Mutations in a minibinder against Immunity protein 30 domain-containing protein

The target was Immunity protein 30 domain-containing protein.

Target sequence: MITFRKLIGDINKNQESDQQSPLEVWFESVLDVPIDSLAVEDLCRAIRQKVCIEQLMPRVLAVLTEDPLAGEYYDGELIASLSTLGNGDLKNSKDVFFEIKKIINKIDTSDLDSELKSDVLKISK

Starting binder sequence: NEQVERLAKKVLEVMPLEKMKKFIEFLEKLGKKEEAEVVKEVLSIFENNEEDKIRPSDFHRMLLKAEDIYDKYYDEFIEFEKNQ

Here is the predicted structure of the unmutated complex.
């Protein structure tokens, strides 16, 4: 099973114990979670942090296949996170991202708020 | 508004309002006025009981901006707190 720990290694073996940022605490909490099992909230955060994007994209596709407007805190949160990625982030993920774009392009955007419409446009180009 | 309540609870577990006020003070002393205003906006949601007036998407976007600022200045802020 693929995990962040297998991909990037143990990042806190020499930790000085009481001075972890919230970001470090969060990342430690997901280090051993199978990437194909990441909850939507953690998937969104990992994308925003641009960690292991190539390995995240199949999980993104699986989640969007079930719910194109997937999100923990609001409909479309996963799309919003994806919109932060640039071409360099996706260069090893072109085939999977093409399938993701197919799903996103089918969304009826007429009822989406303006910021989510903008996020959809960024992804669609 | 269940999503806003969940977001609010997570934020306060990480950064209680007292720490948020100290972080604002730190940013102002550092000359980071624009960054301080972002964090003040979050603080005002709690202090003015505006949780029921904000959409979850808007609150989350606001929190992400504040989170980025906190991550950027975390080490400097911890040092500031040690010298209090």
């Amino acid at each position: 099973m693929i995990t962040f720990r297998k991909l990037i290694g143990d990042i806190n073996k020499n930790q000085e114990s009481d001075q972890q940022s919230p970001l470090e605490v969060w990342f430690e909490s997901v280090l051993d979670v199978p990437i194909d099992s990441l909850a939507v909230e953690d998937l969104c955060r990992a994308i925003r942090q641009k960690v292991c994007i190539e390995q995240l994209m199949p999980r993104v596709l699986a989640v969007l296949t079930e719910d194109p407007l997937a999100g923990e805190y609001y409909d479309g949160e996963l799309i919003a996170s994806l919109s932060t990625l640039g071409n360099g982030d996706l260069k090893n993920s072109k085939d999977v991202f093409f399938e993701i774009k197919k799903i996103i392009n089918k969304i009826d955007t007429s009822d989406l708020d303006s910021e989510l419409k903008s996020d959809v446009l960024k992804i669609s180009k | 508004n269940e999503q806003v309540e969940r977001l609010a609870k997570k934020v306060l577990e990480v950064m209680p309002l007292e720490k948020m006020k100290k972080f604002i003070e730190f940013l102002e002393k550092l000359g980071k006025k624009e960054e301080a205003e972002v964090v003040k906006e979050v603080l005002s949601i709690f202090e003015n009981n505006e949780e029921d007036k904000i959409r979850p998407s808007d609150f989350h976007r606001m929190l992400l901006k504040a989170e980025d600022i906190y991550d950027k200045y975390y080490d400097e802020f911890i040092e500031f707190e040690k010298n209090q």

All structures and binding effects described here came from computation, not experiment.

1. The first variant changed K to H at position 10 and R to Y at position 61 of the starting binder, the initial baseline. K10 had formed a salt bridge with target E41, and R61 with target D113 and E115. Computed binding went down sharply. The binder could not be placed reliably, perhaps because both of its contacting helices had lost a charge pairing.

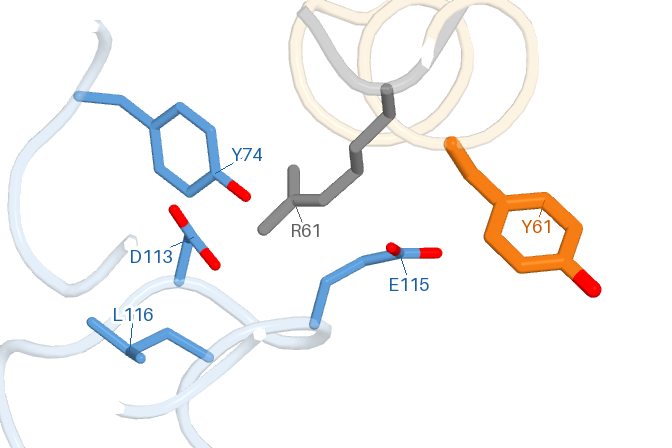
R to Y at position 61, with the old side chain gray, the new one orange, and target Y74, D113, E115 and L116 blue. Throughout, dashed lines are the polar contacts of just the one model drawn; the text follows the consensus of the predictions, so the two can differ.

2. Q to P at position 3 was paired with Y to F at position 70. Q3 had grazed target E72 and Y73, while Y70 had rested on target P22. Predicted binding was stronger, and this variant became the baseline. P3 packed against target Y73, F70 stayed on target P22, and binder S57 gained a hydrogen bond to target D113. Proline's nonpolar ring may have suited the tyrosine better than a flexible amide did.

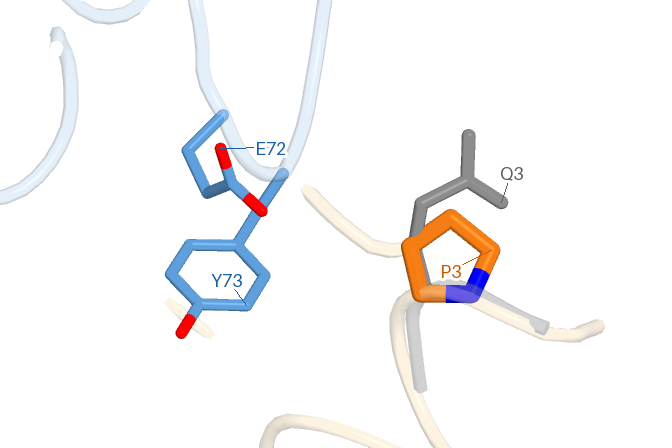
Q to P at position 3, beside target E72 and Y73.

3. This variant changed D to T at position 58 and E to Q at position 67. D58 had lain near the like-charged target E115, and E67 had only brushed target R45. Computed binding went up, and both mutations were kept. T58 hydrogen-bonded to target E115, while Q67 lay against target R45 and hydrogen-bonded to target R48. Relief of repulsion and the new bonds were plausible causes, although other contacts also rearranged and neither mutation was tested alone.

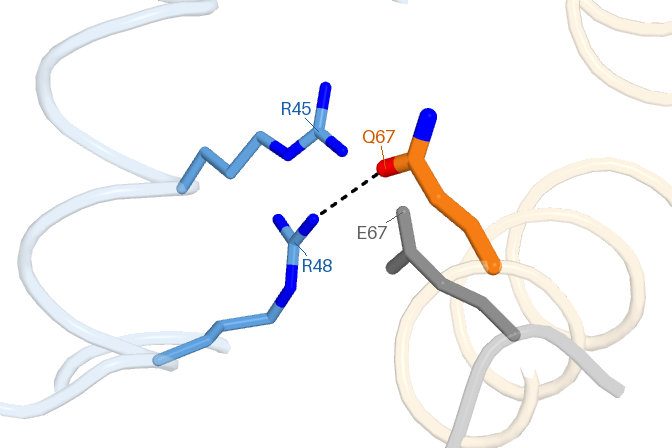
E to Q at position 67, with target R45 and R48.

4. R to E at position 6 accompanied S to R at position 57. R6 had made a salt bridge with target E72, and S57 had touched target Y74. Predicted binding was much weaker. R57 gained a salt bridge with target D113 and a hydrogen bond to the backbone of target D75, but E6 held no stable contact and T58 lost its hydrogen bond. Placing an acid near target E72 may have outweighed the gains.

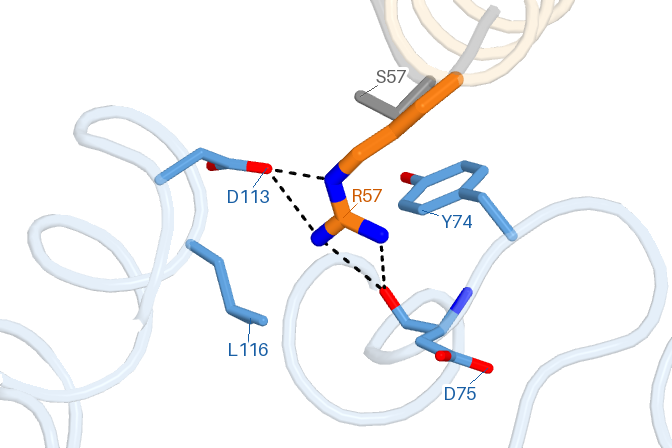
S to R at position 57, among target Y74, D75, D113 and L116.

5. The mutations were R to M at position 6, R to Y at position 55 and D to L at position 75. R6 had paired with target E72, whereas R55 had only skimmed target D113 and E115, and D75 target S21. Together they were predicted to impair binding. L75 settled against target S21, but M6 and Y55 found no lasting partners, and T58's hydrogen bond disappeared. The added packing probably could not repay the lost salt bridge.

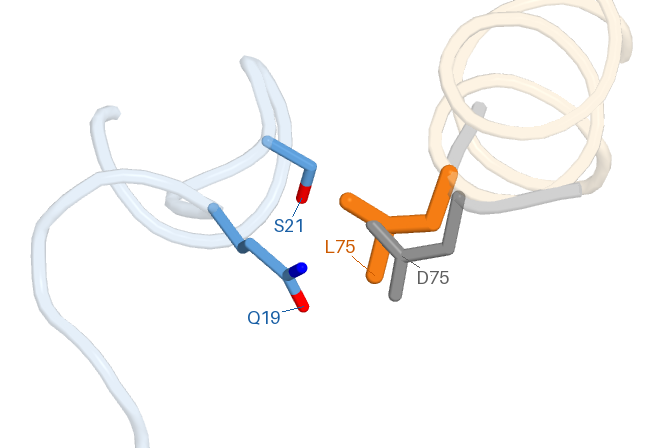
D to L at position 75, near target Q19 and S21.

6. This variant combined V to K at position 14, V to F at position 39 and H to R at position 60. V14 had touched target P22, V39 had made no stable target contact, and H60 had lain against target Y73 and Y74. Computed binding went down. K14 added a hydrogen bond to the backbone of target Q20, while R60 retained one to the backbone of target Y73 but left target Y74. That lost packing, or crowding within the binder by F39, might have been responsible.

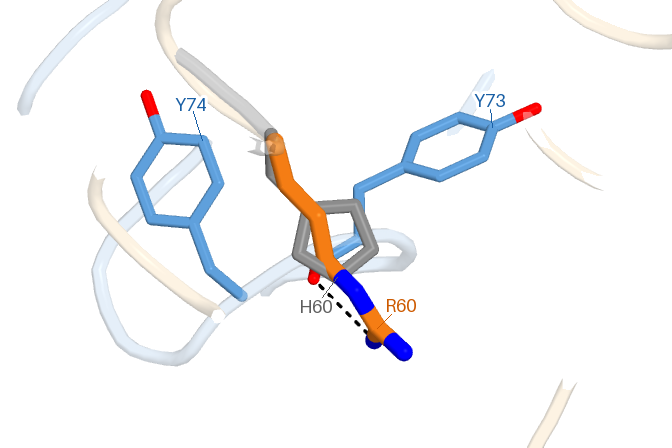
H to R at position 60, beside target Y73 and Y74.

7. R to L at position 61 came with D to Y at position 68 and Y to I at position 74. In the baseline, R61 had formed salt bridges with target E115 and D119, D68 had formed one with target R48, and binder Y74 had covered target S21 and P22. Predicted binding was far weaker. No dependable arrangement of the complex emerged, plausibly because uncharged side chains could not replace those salt bridges.

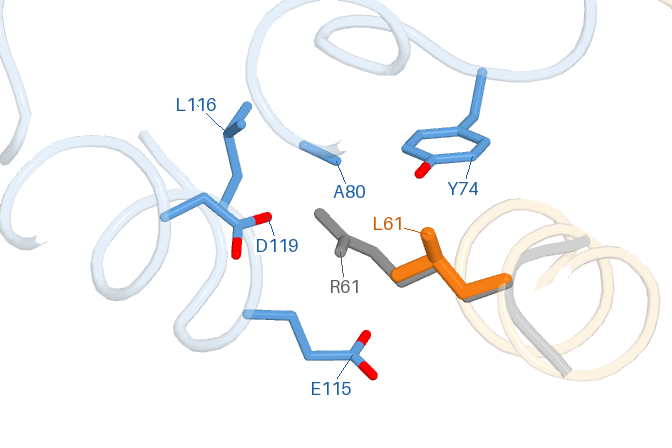
R to L at position 61, overlaid on the baseline pose, with target Y74, E115 and D119.

8. R to K at position 6 was combined with D to T at position 71. R6 had paired with target E72, while D71 had paired with target R45 and touched target L23. Computed binding fell steeply. K6 preserved its salt bridge, but T71, though still on target L23, offered target R45 only a hydrogen bond, and Q67 lost its bond to target R48. A poorer match to these arginines was a likely cause, although a cost from K6 could not be excluded.

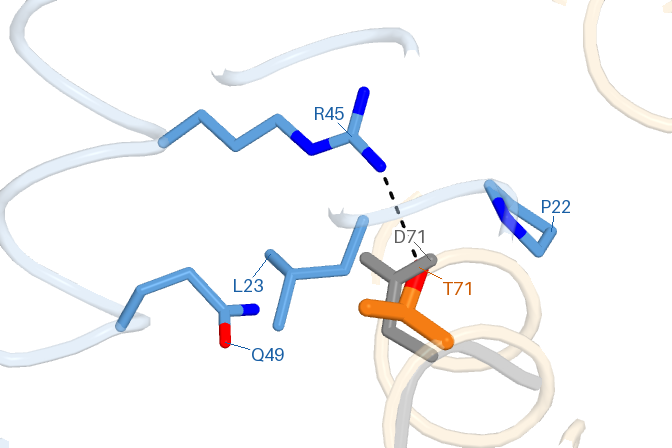
D to T at position 71, among target P22, L23, R45 and Q49.

9. This variant changed P to V at position 3 and R to V at position 55. Both had made only glancing baseline contacts, P3 with target Y73 and R55 with target D113 and E115. Predicted binding was essentially unchanged, and the baseline stood. V3 packed against target Y73, V55 had no stable partner, and T58 lost its hydrogen bond. That bond therefore seemed insufficient to explain the declines in variants 4 and 5.

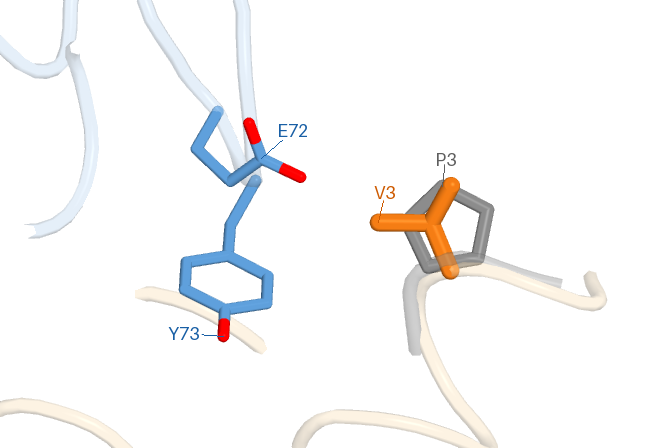
P to V at position 3, near target E72 and Y73.

10. R to Y at position 61 was paired with Y to Q at position 74. R61 had bridged target E115 and D119, and binder Y74 had rested on target S21 and P22. The pair was predicted to impair binding severely. The binder's placement became uncertain, consistent with a need for positive charge at position 61, though losing the ring at position 74 may have contributed.

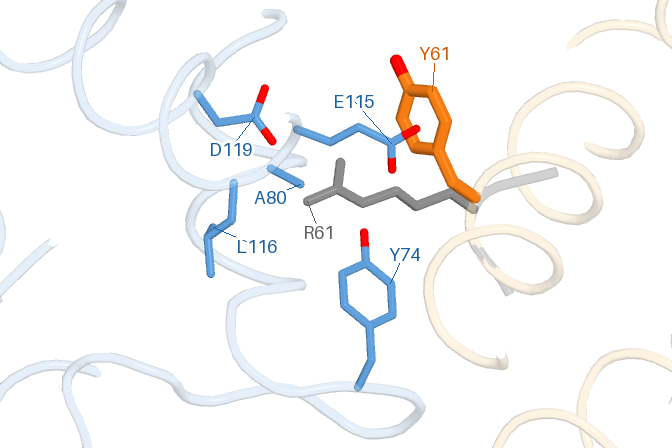
R to Y at position 61, with target Y74, E115 and D119.

11. The mutations were P to W at position 3, L to D at position 64 and Q to D at position 67. P3 had grazed target Y73, L64 had touched target Y73 and E77, and Q67 had engaged target R45 and R48. Computed binding dropped greatly. W3 reached target Y73 and Y74, and D64 and D67 formed salt bridges with target R48 and R45, respectively. However, the binder shifted, and R61 lost its packing against target Y74 and E115. The new charge pairs apparently could not compensate for the disturbed fit.

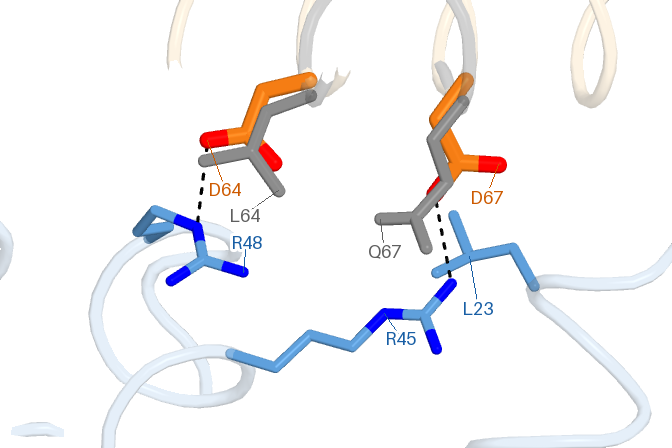
L to D at position 64 and Q to D at position 67, with target L23, R45 and R48 and the old binder overlaid on the new pose.

12. This variant changed H to Y at position 60, R to N at position 61 and Y to L at position 74. H60 had contacted target Y73 and Y74, R61 had paired with target E115 and D119, and binder Y74 had covered target S21 and P22. Predicted binding was much weaker. No trustworthy complex was obtained, possibly because asparagine lacked arginine's reach and charge.

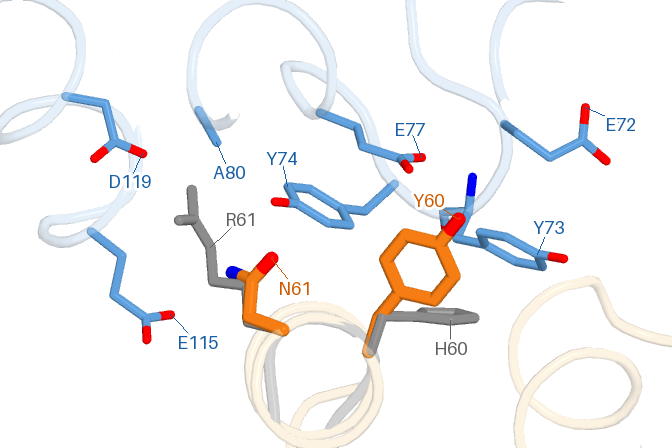
R to N at position 61 and H to Y at position 60, overlaid on the baseline pose, near target Y73, Y74, E115 and D119.

13. L to K at position 7 accompanied R to F at position 61 and D to G at position 68. L7 had touched target Y73, R61 had bridged target E115 and D119, and D68 had paired with target R48. Computed binding went down sharply. New contacts could not be assigned reliably. Lost salt bridges offered one explanation, and glycine might also have loosened the helix.

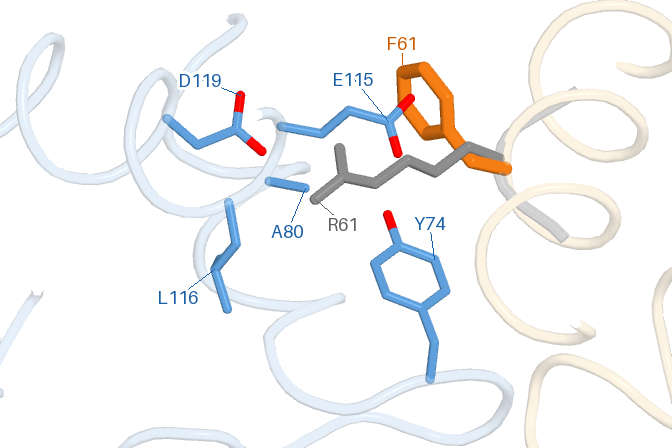
R to F at position 61, overlaid on the baseline pose, beside target Y74, E115 and D119.

14. The mutations were R to P at position 6, L to I at position 7 and Y to N at position 74. R6 had paired with target E72, L7 had touched target Y73, and binder Y74 had lain over target S21 and P22. Predicted binding was weaker. I7 kept its contact, but P6 had no stable partner and N74 reached only target S21. The missing salt bridge, reduced packing and a proline within the helix could each have contributed.

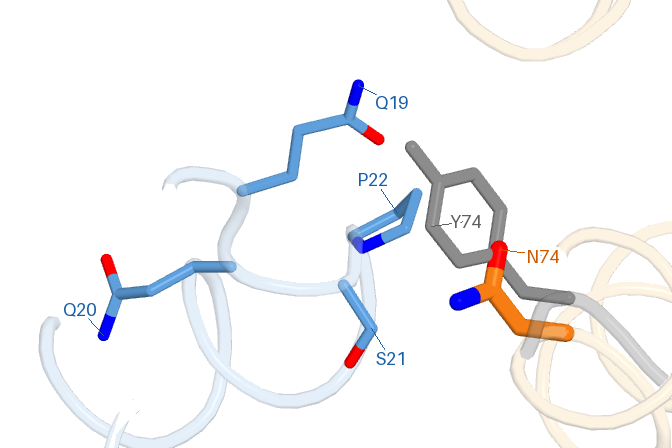
Y to N at binder position 74, along target Q19, Q20, S21 and P22.

15. This variant combined L to A at position 7, H to A at position 60 and I to M at position 78. L7 had touched target Y73, H60 had contacted target Y73 and Y74, and I78 had scarcely reached target Q19. The set was predicted to improve binding and entered the baseline. Both alanines retained the tyrosine packing, despite the loss of H60's hydrogen bond, and M78 lay against target Q19. Binder R6 gained a hydrogen bond to the backbone of target E72, while K10 lost one to target Y73. Smaller side chains may have accommodated the tyrosines better, or methionine's reach may have helped.

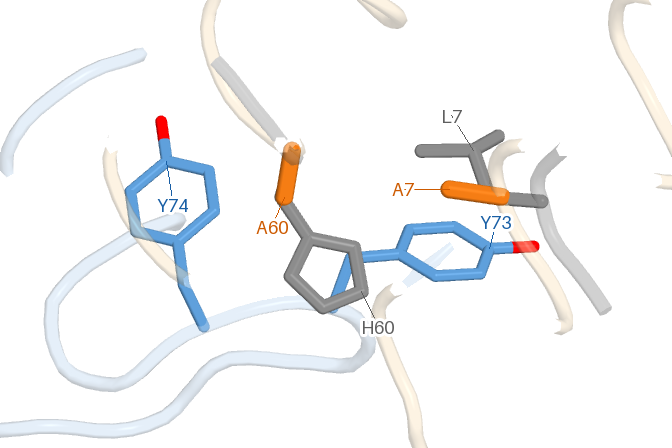
H to A at position 60 and L to A at position 7, with target Y73 and Y74.

16. V to I at position 4 came with F to Y at position 70. V4 had brushed target Y73, and F70 had rested on target P22. Computed binding stayed about level, and neither mutation was kept. I4 made no stable contact, while Y70 still met target P22. Either ring seemed adequate, which hinted that the gain in variant 2 owed more to P3.

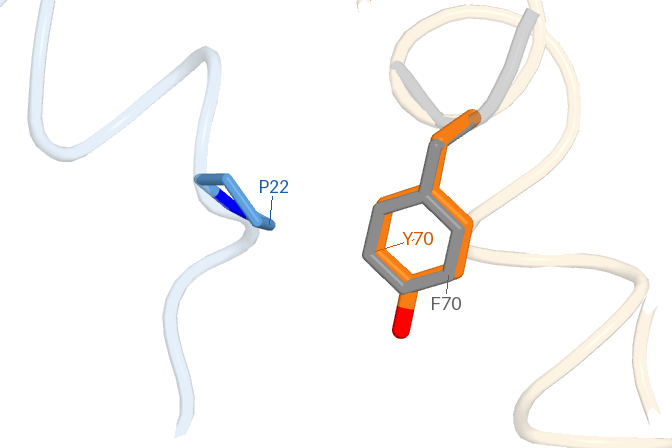
F to Y at position 70, beside target P22.

The best design was variant 15, which also carried the mutations of variants 2 and 3. Its predicted binding was far stronger than that of the starting binder, and its interface was modelled with confidence.

Final binder sequence: NEPVERAAKKVLEVMPLEKMKKFIEFLEKLGKKEEAEVVKEVLSIFENNEEDKIRPSTFARMLLKAQDIFDKYYDEFMEFEKNQ

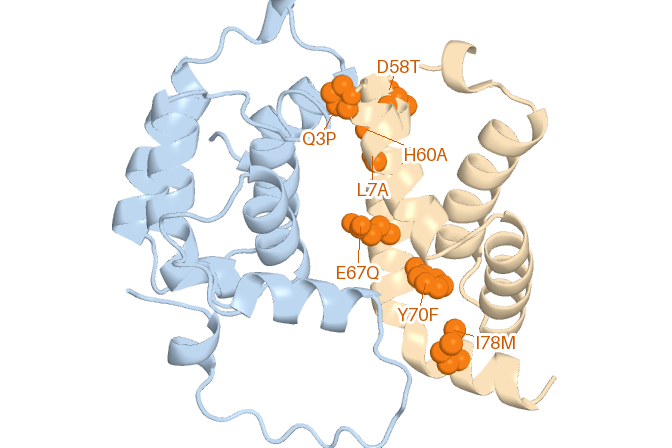
The final complex, with the target pale blue, the binder pale orange, and side chains that differed from the start as orange spheres.

Overall, the predictions favored matched charges along the binder's first and fourth helices: R6 against target E72, K10 against target E41, R61 against target E115 and D119, and D68 and D71 against target R48 and R45, respectively. The case was strongest for R61, since every variant replacing it lost a reliable pose, although each carried other mutations too. Neutral hydrogen-bonding residues suited position 58, near target E115, and position 67, near the target's arginines.

For packing, the predictions favored compact nonpolar residues at binder positions 3, 7 and 60 and leucine at 64, around target Y73 and Y74. Along target Q19 to P22, they favored valine at binder position 14, aromatic rings at 70 and 74, and methionine at 78. They argued against replacing binder R6, R61, D71 or Y74, leaving an acid at position 58, or placing acids at both 64 and 67, where new salt bridges came with a shifted pose and much weaker computed binding.